A helical glutamate of FlbT, the flagellar biosynthesis repressor from an unclassified Methylobacterium, meets two side chains of the starting nanobody: an arginine pairs with its charge while a tyrosine rests against it. Nearby lies a hydrophobic surface of leucine and valine.

Target sequence: MPLRLTIKPQERLIINGAILRNGGSHTISLIVETQCQFLRESELVNESEADTPCKKICLTLQVLHLSEDPTEVTNLFFAQAVEVMRLLPSSAPFLLQIQEHLAAEQTYAAIKVGKQLMFHERDMLGSRKSSSAA

Starting nanobody: QVQLQESGGGLVQPGGSLRLSCAASGRIFFIKEMSWFRQAPGKEREFVAVAYWSGGRTFYADSVQGRFTVSRDDAKNTVYLQMNSLKPEDTAVYYCAISFLTYSGSSNTYWGQGTQVTVSA

Predicted structure:
Amino acid sequence: MPLRLTIKPQERLIINGAILRNGGSHTISLIVETQCQFLRESELVNESEADTPCKKICLTLQVLHLSEDPTEVTNLFFAQAVEVMRLLPSSAPFLLQIQEHLAAEQTYAAIKVGKQLMFHERDMLGSRKSSSAA
Amino acid sequence: QVQLQESGGGLVQPGGSLRLSCAASGRIFFIKEMSWFRQAPGKEREFVAVAYWSGGRTFYADSVQGRFTVSRDDAKNTVYLQMNSLKPEDTAVYYCAISFLTYSGSSNTYWGQGTQVTVSA
């Protein structure tokens, strides 16, 4: 089925390695008539923001999703996952779900679990400090 | 906006050694391969060695196997070529090349400007 993209003014997306921006003042609609991989800017983890192990996994998953030949990026993910499990053992269920999605070639679903992992990491690090309000 | 900076070439006697370096800079997500090629006057550019990211794998042209060693320092995005037991036949301009991914998933190959290695008999 063709992919329909609705793009708001100034919204950016990455499609097949190119970065596109709607430079106009109106929302536009595009039909992508062939297979593509894409992400909107709102879905991205920026390289400058990837300052924790789980955010780096998110960055790796988005590059993996956008890449036409993901083999070496997949190997990078596994190396990062080993380190994340060492630092944060509670990450294991998330990393297993990500692995399952990657094995099924469902890279967008893997990205979604990666964001859940990133939020889990933030919550676990925040909860390590004593709560004053309880 | 990736740049490659080669260094370490020069004049050496037969049987001598040189170490070449090539440092990559710019917005690079991940370097898949770092390679060395060479071109002697009047000849086509030929493969010398490659260092892959995965598994620390390396591969060499038959003409340099056992004499040259390629290695990479991923923290510095730098590839090295240790050249031992140099022969006059090794005289060439040596080029580094990288194959890398951008943050948007594009795969690119960039070439250095080259560094001269001369083995005088």

All structures and binding outcomes here are computed, and only experiment could confirm them. Numbering runs sequentially along each chain rather than by an antibody scheme. Substitutions are always in the nanobody, and each candidate is compared with its parent, the best design so far.

The first candidate, F29R/F30I, changes two CDR1 rings. Phe29 lies against the target's Leu59, Thr60, Val63 and Leu76, and Phe30 against its Glu72 and Leu76. The candidate is predicted to bind far more weakly. No reliable binding arrangement emerges, plausibly because arginine brings a charge onto hydrophobic surface, although losing Phe30 may contribute.

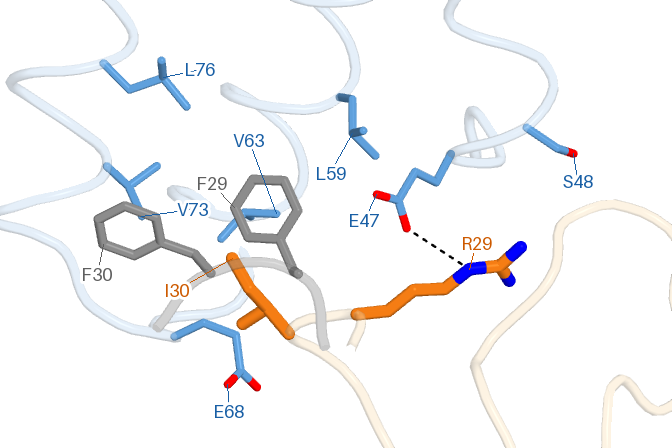
F29R/F30I, with old side chains gray, new ones orange, and target residues including Leu59, Val63 and Leu76 blue. Only one of the repeated predictions is pictured each time, with dashes for its possible hydrogen bonds; the description keeps to bonds found in a majority of the models.

R27D/F29L/G105N alters Phe29 together with Arg27, which forms the salt bridge to target Glu47, and CDR3's Gly105, which grazes target Val63, Leu66 and Ser67. It ranks far lower, and its placement is uncertain. Aspartate could repel Glu47, but the other substitutions may also do harm.

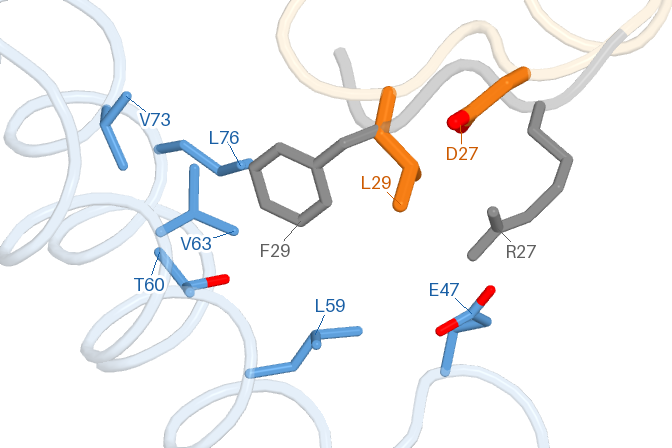
R27D/F29L laid onto the parent's pose, near target Glu47, Leu59 and Leu76.

In G105N/S106L, the same glycine changes along with Ser106, which hydrogen-bonds to the backbone of target Gly17. This pair comes out far behind in the prediction. Its contacts cannot be trusted, but leucine lacks serine's hydroxyl, and asparagine may crowd the space that glycine leaves.

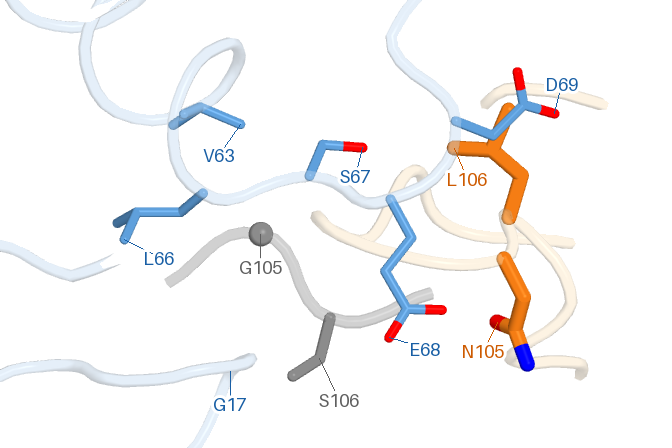
G105N/S106L overlaid on the parent complex, with target Gly17, Leu66 and Ser67.

F30N/W53Y/Y103H replaces an aromatic residue in each binding loop: Phe30, on target Glu72 and Leu76; Trp53 of CDR2, on target Asn75 and Leu76; and Tyr103 of CDR3, on target Glu47 and Leu59. Predicted binding is much weaker, with no dependable pose. Smaller, more polar side chains probably cover the target's leucines less well.

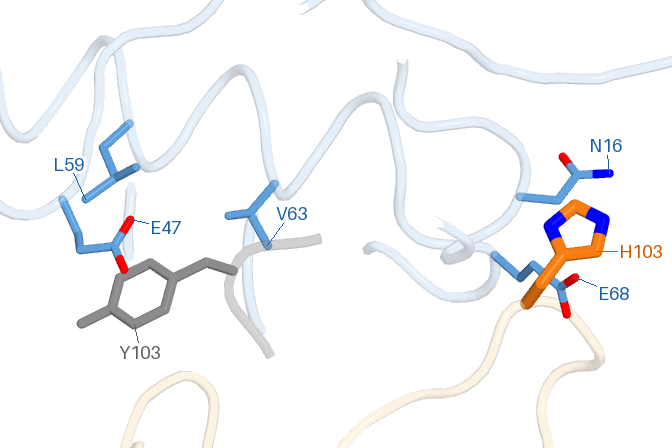
Y103H in the parent's pose, beside target Glu47 and Leu59.

S104Y/G105S/S106D rewrites a stretch of CDR3 where Ser104 contacts target Ile14, Gly105 skims the surface and Ser106 bonds to target Gly17. The candidate falls far down the ranking and finds no convincing fit. Crowding at position 105 is one possible cause, and an added negative charge near target Glu68 is another.

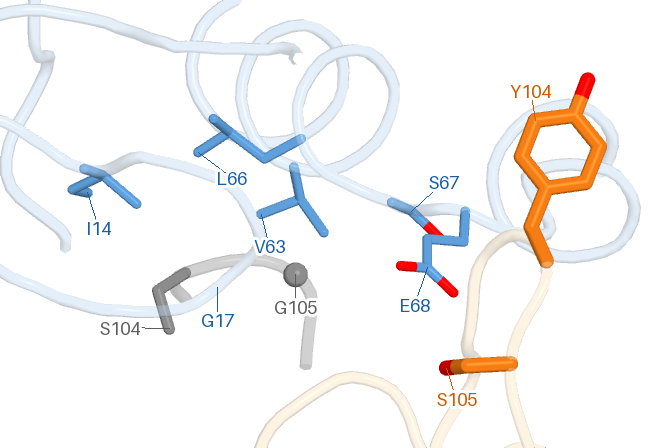
S104Y/G105S superposed on the parent, with target Ile14, Gly17 and Ser67.

S104W/S106R replaces the same serines, the partners of target Ile14 and Gly17, while leaving Gly105. It is predicted to bind more tightly and becomes the parent. Trp104 spreads across target Ile14, Gly17 and Ile19, and Arg106 lies against Gly17 in place of the hydrogen bond. Covering the strand isoleucines is a likely benefit, though either substitution could supply the gain.

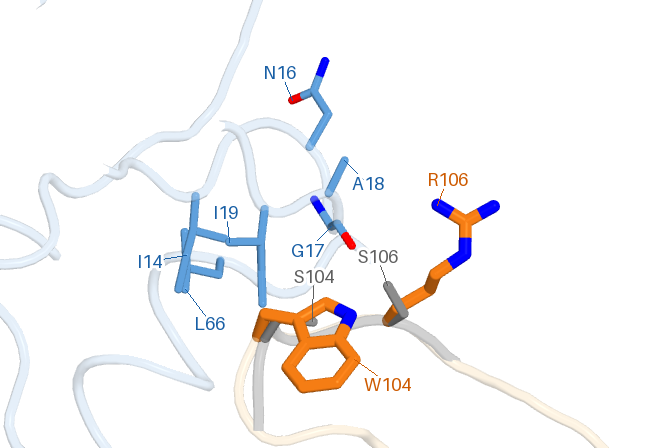
S104W/S106R with target Ile14, Gly17 and Ile19.

In this parent, Phe29 contacts target Thr60, Val63 and Leu76, Phe30 shares Leu76, and Tyr103 meets target Glu47 and Leu59. Replacing all three, F29D/F30I/Y103L ranks much lower. The complex is too uncertain to read, but burying aspartate against hydrophobic residues should be costly, and three rings are lost at once.

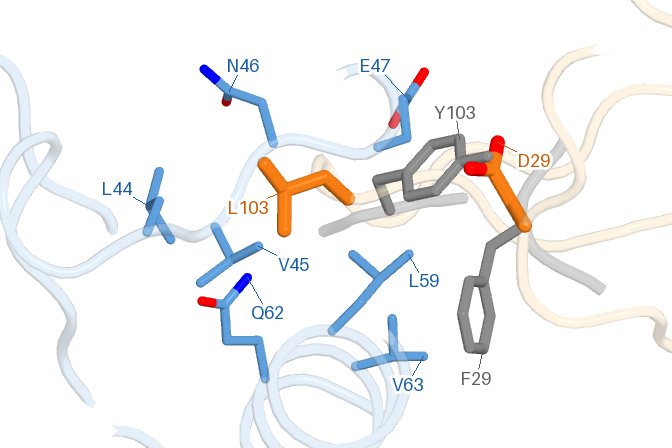
F29D/Y103L with target Glu47, Leu59 and Val63.

W53V/L101V/Y103F changes Trp53, on target Asn75 and Leu76; CDR3's Leu101, which brushes target Val63 and Val73; and Tyr103, on target Glu47 and Leu59. The prediction is about level, so the parent stays. Phe103 keeps the tyrosine's partners, while Val53 only grazes target Glu72 and Val101 target Val63. Unless the effects offset each other, the tyrosine hydroxyl and the large ring at 53 both appear dispensable.

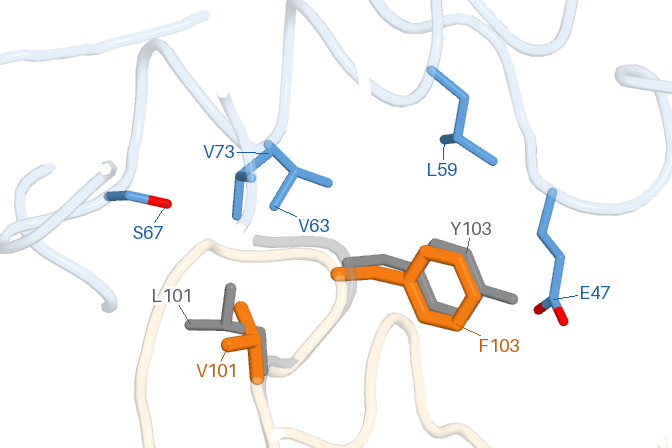
L101V/Y103F with target Glu47, Leu59, Val63 and Val73.

F30N/Y103H/W104Q exchanges the rings covering three target patches: Leu76, the Glu47 and Leu59 pair, and Ile14, Gly17 and Ile19. It is predicted to bind much more weakly, without a settled pose. Polar replacements presumably suit these largely hydrophobic surfaces poorly.

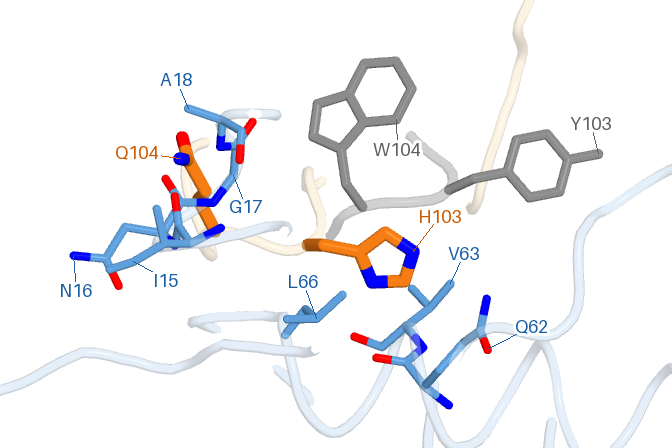
Y103H/W104Q laid onto the parent's pose, near target Gly17, Val63 and Leu66.

F30L/T102R/Y103G alters Phe30, on target Leu76; Thr102, in light contact with target Val63; and Tyr103, on target Glu47 and Leu59. The prediction puts it far behind and gives no credible interface. Glycine leaves no side chain to cover Leu59 and may loosen CDR3, although its effect is not isolated.

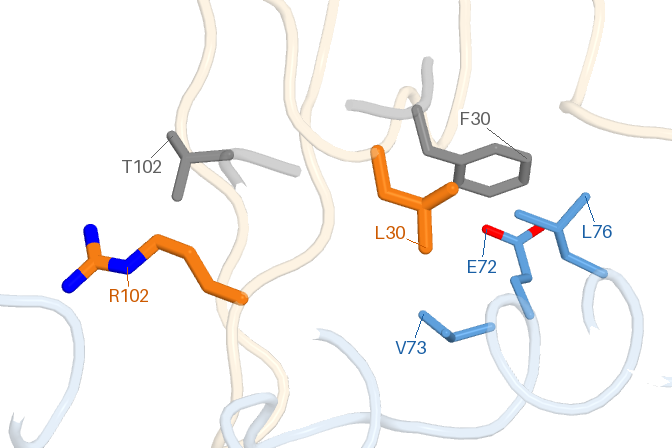
F30L/T102R overlaid on the parent complex, with target Glu72, Val73 and Leu76.

T102Y/Y103P/G105P changes the same Thr102 and Tyr103, plus Gly105, which now skims target Val63, Leu66, Ser67 and Glu68. It ranks far below the parent and cannot be placed with confidence. Two prolines restrict the backbone and could reshape the loop.

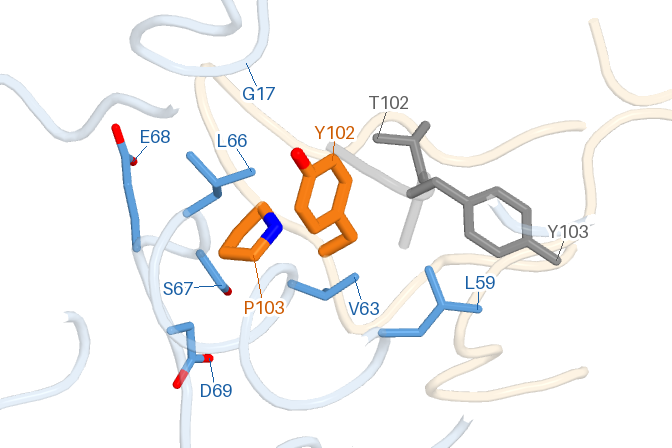
T102Y/Y103P superposed on the parent, near target Leu59, Val63 and Leu66.

Y52K/W104L replaces CDR2's Tyr52, which has no persistent target contact, and Trp104, which covers target Ile14, Gly17 and Ile19. The ranking is essentially unchanged, and the parent is kept. Lys52 likewise finds no steady partner, while Leu104 still reaches both isoleucines, suggesting that a smaller hydrophobic side chain suffices.

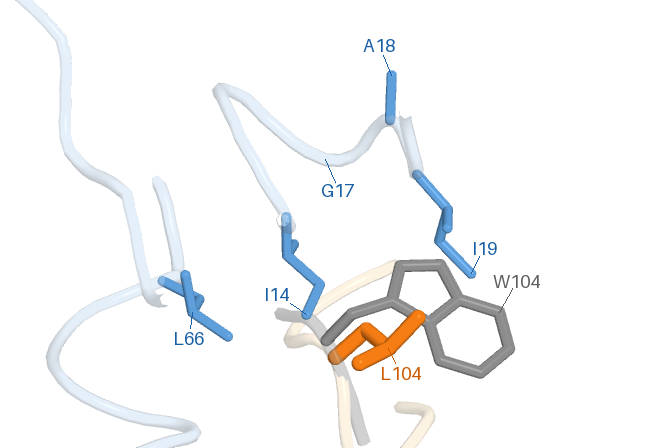
W104L with target Ile14, Gly17 and Ile19.

L101I/T102S/W104L combines that leucine with changes to two marginal contacts, Leu101 by target Val63 and Val73 and Thr102 by Val63. This candidate comes out ahead in the prediction, and all three substitutions carry forward. Ile101 now sits against Val73, Ser102 still only brushes Val63, and Leu104 retains the tryptophan's partners. Because W104L brings no gain alongside Y52K, a closer fit of the branched isoleucine is a reasonable, unproven explanation.

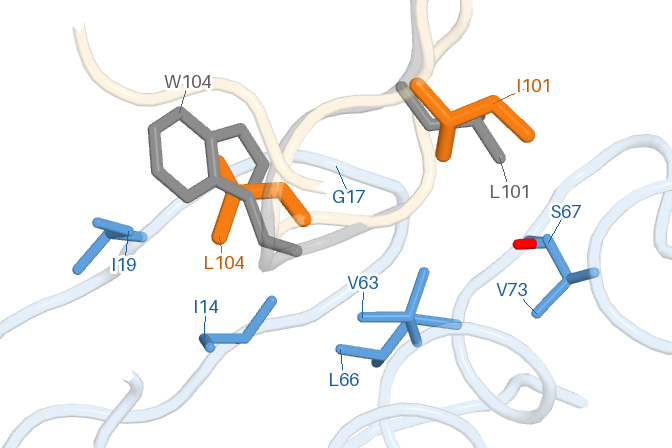
L101I/W104L with target Ile14, Ile19, Val63 and Val73.

W53R/L104F acts on the new parent's Trp53, against target Asn75, Leu76 and Ala79, and Leu104, against target Ile14, Gly17 and Ile19. It ranks lower. Arg53 makes only glancing contact with target Glu72, and Phe104 keeps the isoleucines but loses Gly17. Similar losses accompany unchanged rankings in earlier candidates, so contacts alone do not explain the decline.

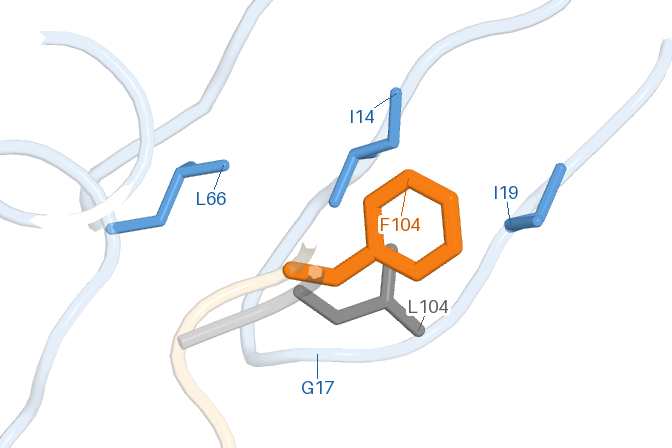
L104F with target Ile14, Gly17 and Ile19.

L104F/G105D pairs the same phenylalanine with replacement of the glycine beside target Val63, Leu66, Ser67 and Glu68. Predicted binding is far weaker, and the pose becomes unreliable. Since Phe104 still docks in the preceding candidate, suspicion falls on aspartate, which adds bulk and negative charge near Glu68.

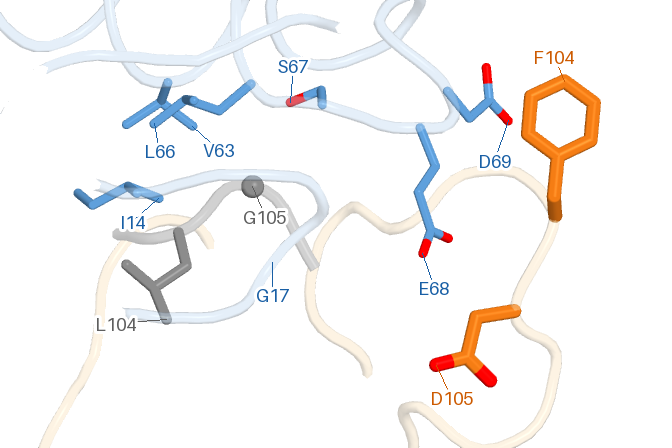
L104F/G105D in the parent's pose, with target Ile14, Ser67 and Glu68.

F29G/G105V removes the ring lying on target Leu59, Thr60, Val63 and Leu76 and adds a side chain where Gly105 skims the target. It comes out far behind in the prediction, with no well-defined complex. A gap at 29, a clash at 105, or both could be responsible.

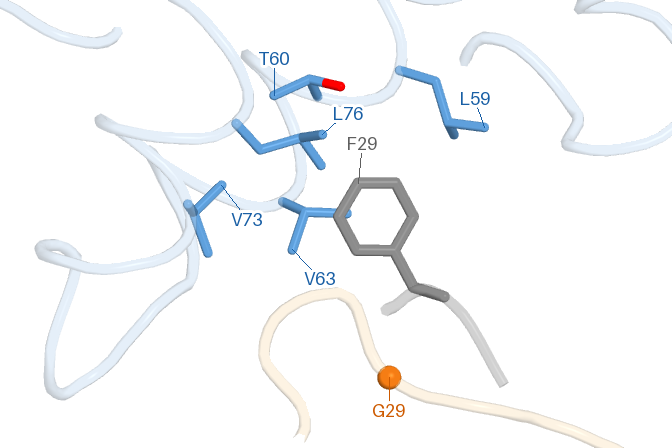
F29G laid onto the parent's pose, with target Leu59, Thr60, Val63 and Leu76.

The best design is therefore the L101I/T102S/W104L candidate, which differs from the start by L101I/T102S/S104L/S106R. It ranks far higher than the start, and its interface is predicted with moderate confidence.

Final nanobody: QVQLQESGGGLVQPGGSLRLSCAASGRIFFIKEMSWFRQAPGKEREFVAVAYWSGGRTFYADSVQGRFTVSRDDAKNTVYLQMNSLKPEDTAVYYCAISFISYLGRSNTYWGQGTQVTVSA

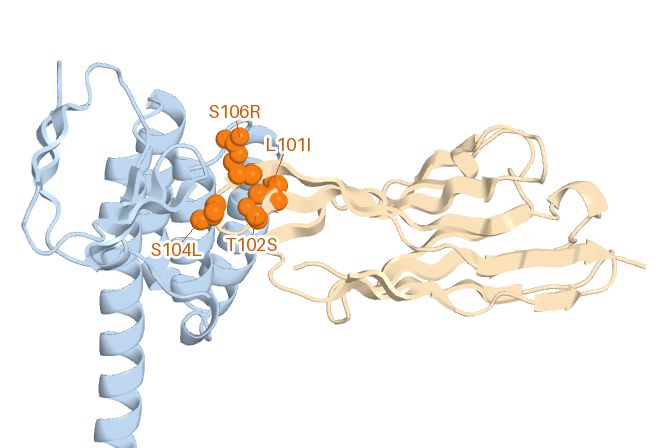
The whole final complex, target pale blue and nanobody pale orange, with side chains that differ from the start as orange spheres.

Against this target, the predictions favor hydrophobic coverage of the helices and strand isoleucines, accompanied by positive charges. In the final model, the nanobody's Arg27 and Arg106 form salt bridges with target Glu47 and Glu68, and its Lys32 lies against target Glu72. Its Phe29, Phe30, Trp53 and Ile101 cover the helical surface around target Val63, Val73 and Leu76, with valine apparently tolerated at 53. Nanobody position 103 suits tyrosine or phenylalanine against target Leu59, and position 104 suits leucine or tryptophan over target Ile14 and Ile19.

The predictions disfavor losing the rings at nanobody positions 29 and 30, placing histidine or nonaromatic residues at 103, and adding a side chain at 105, where every replacement tried accompanies a large loss. Since all substitutions come in combinations, these preferences for individual positions remain inferences.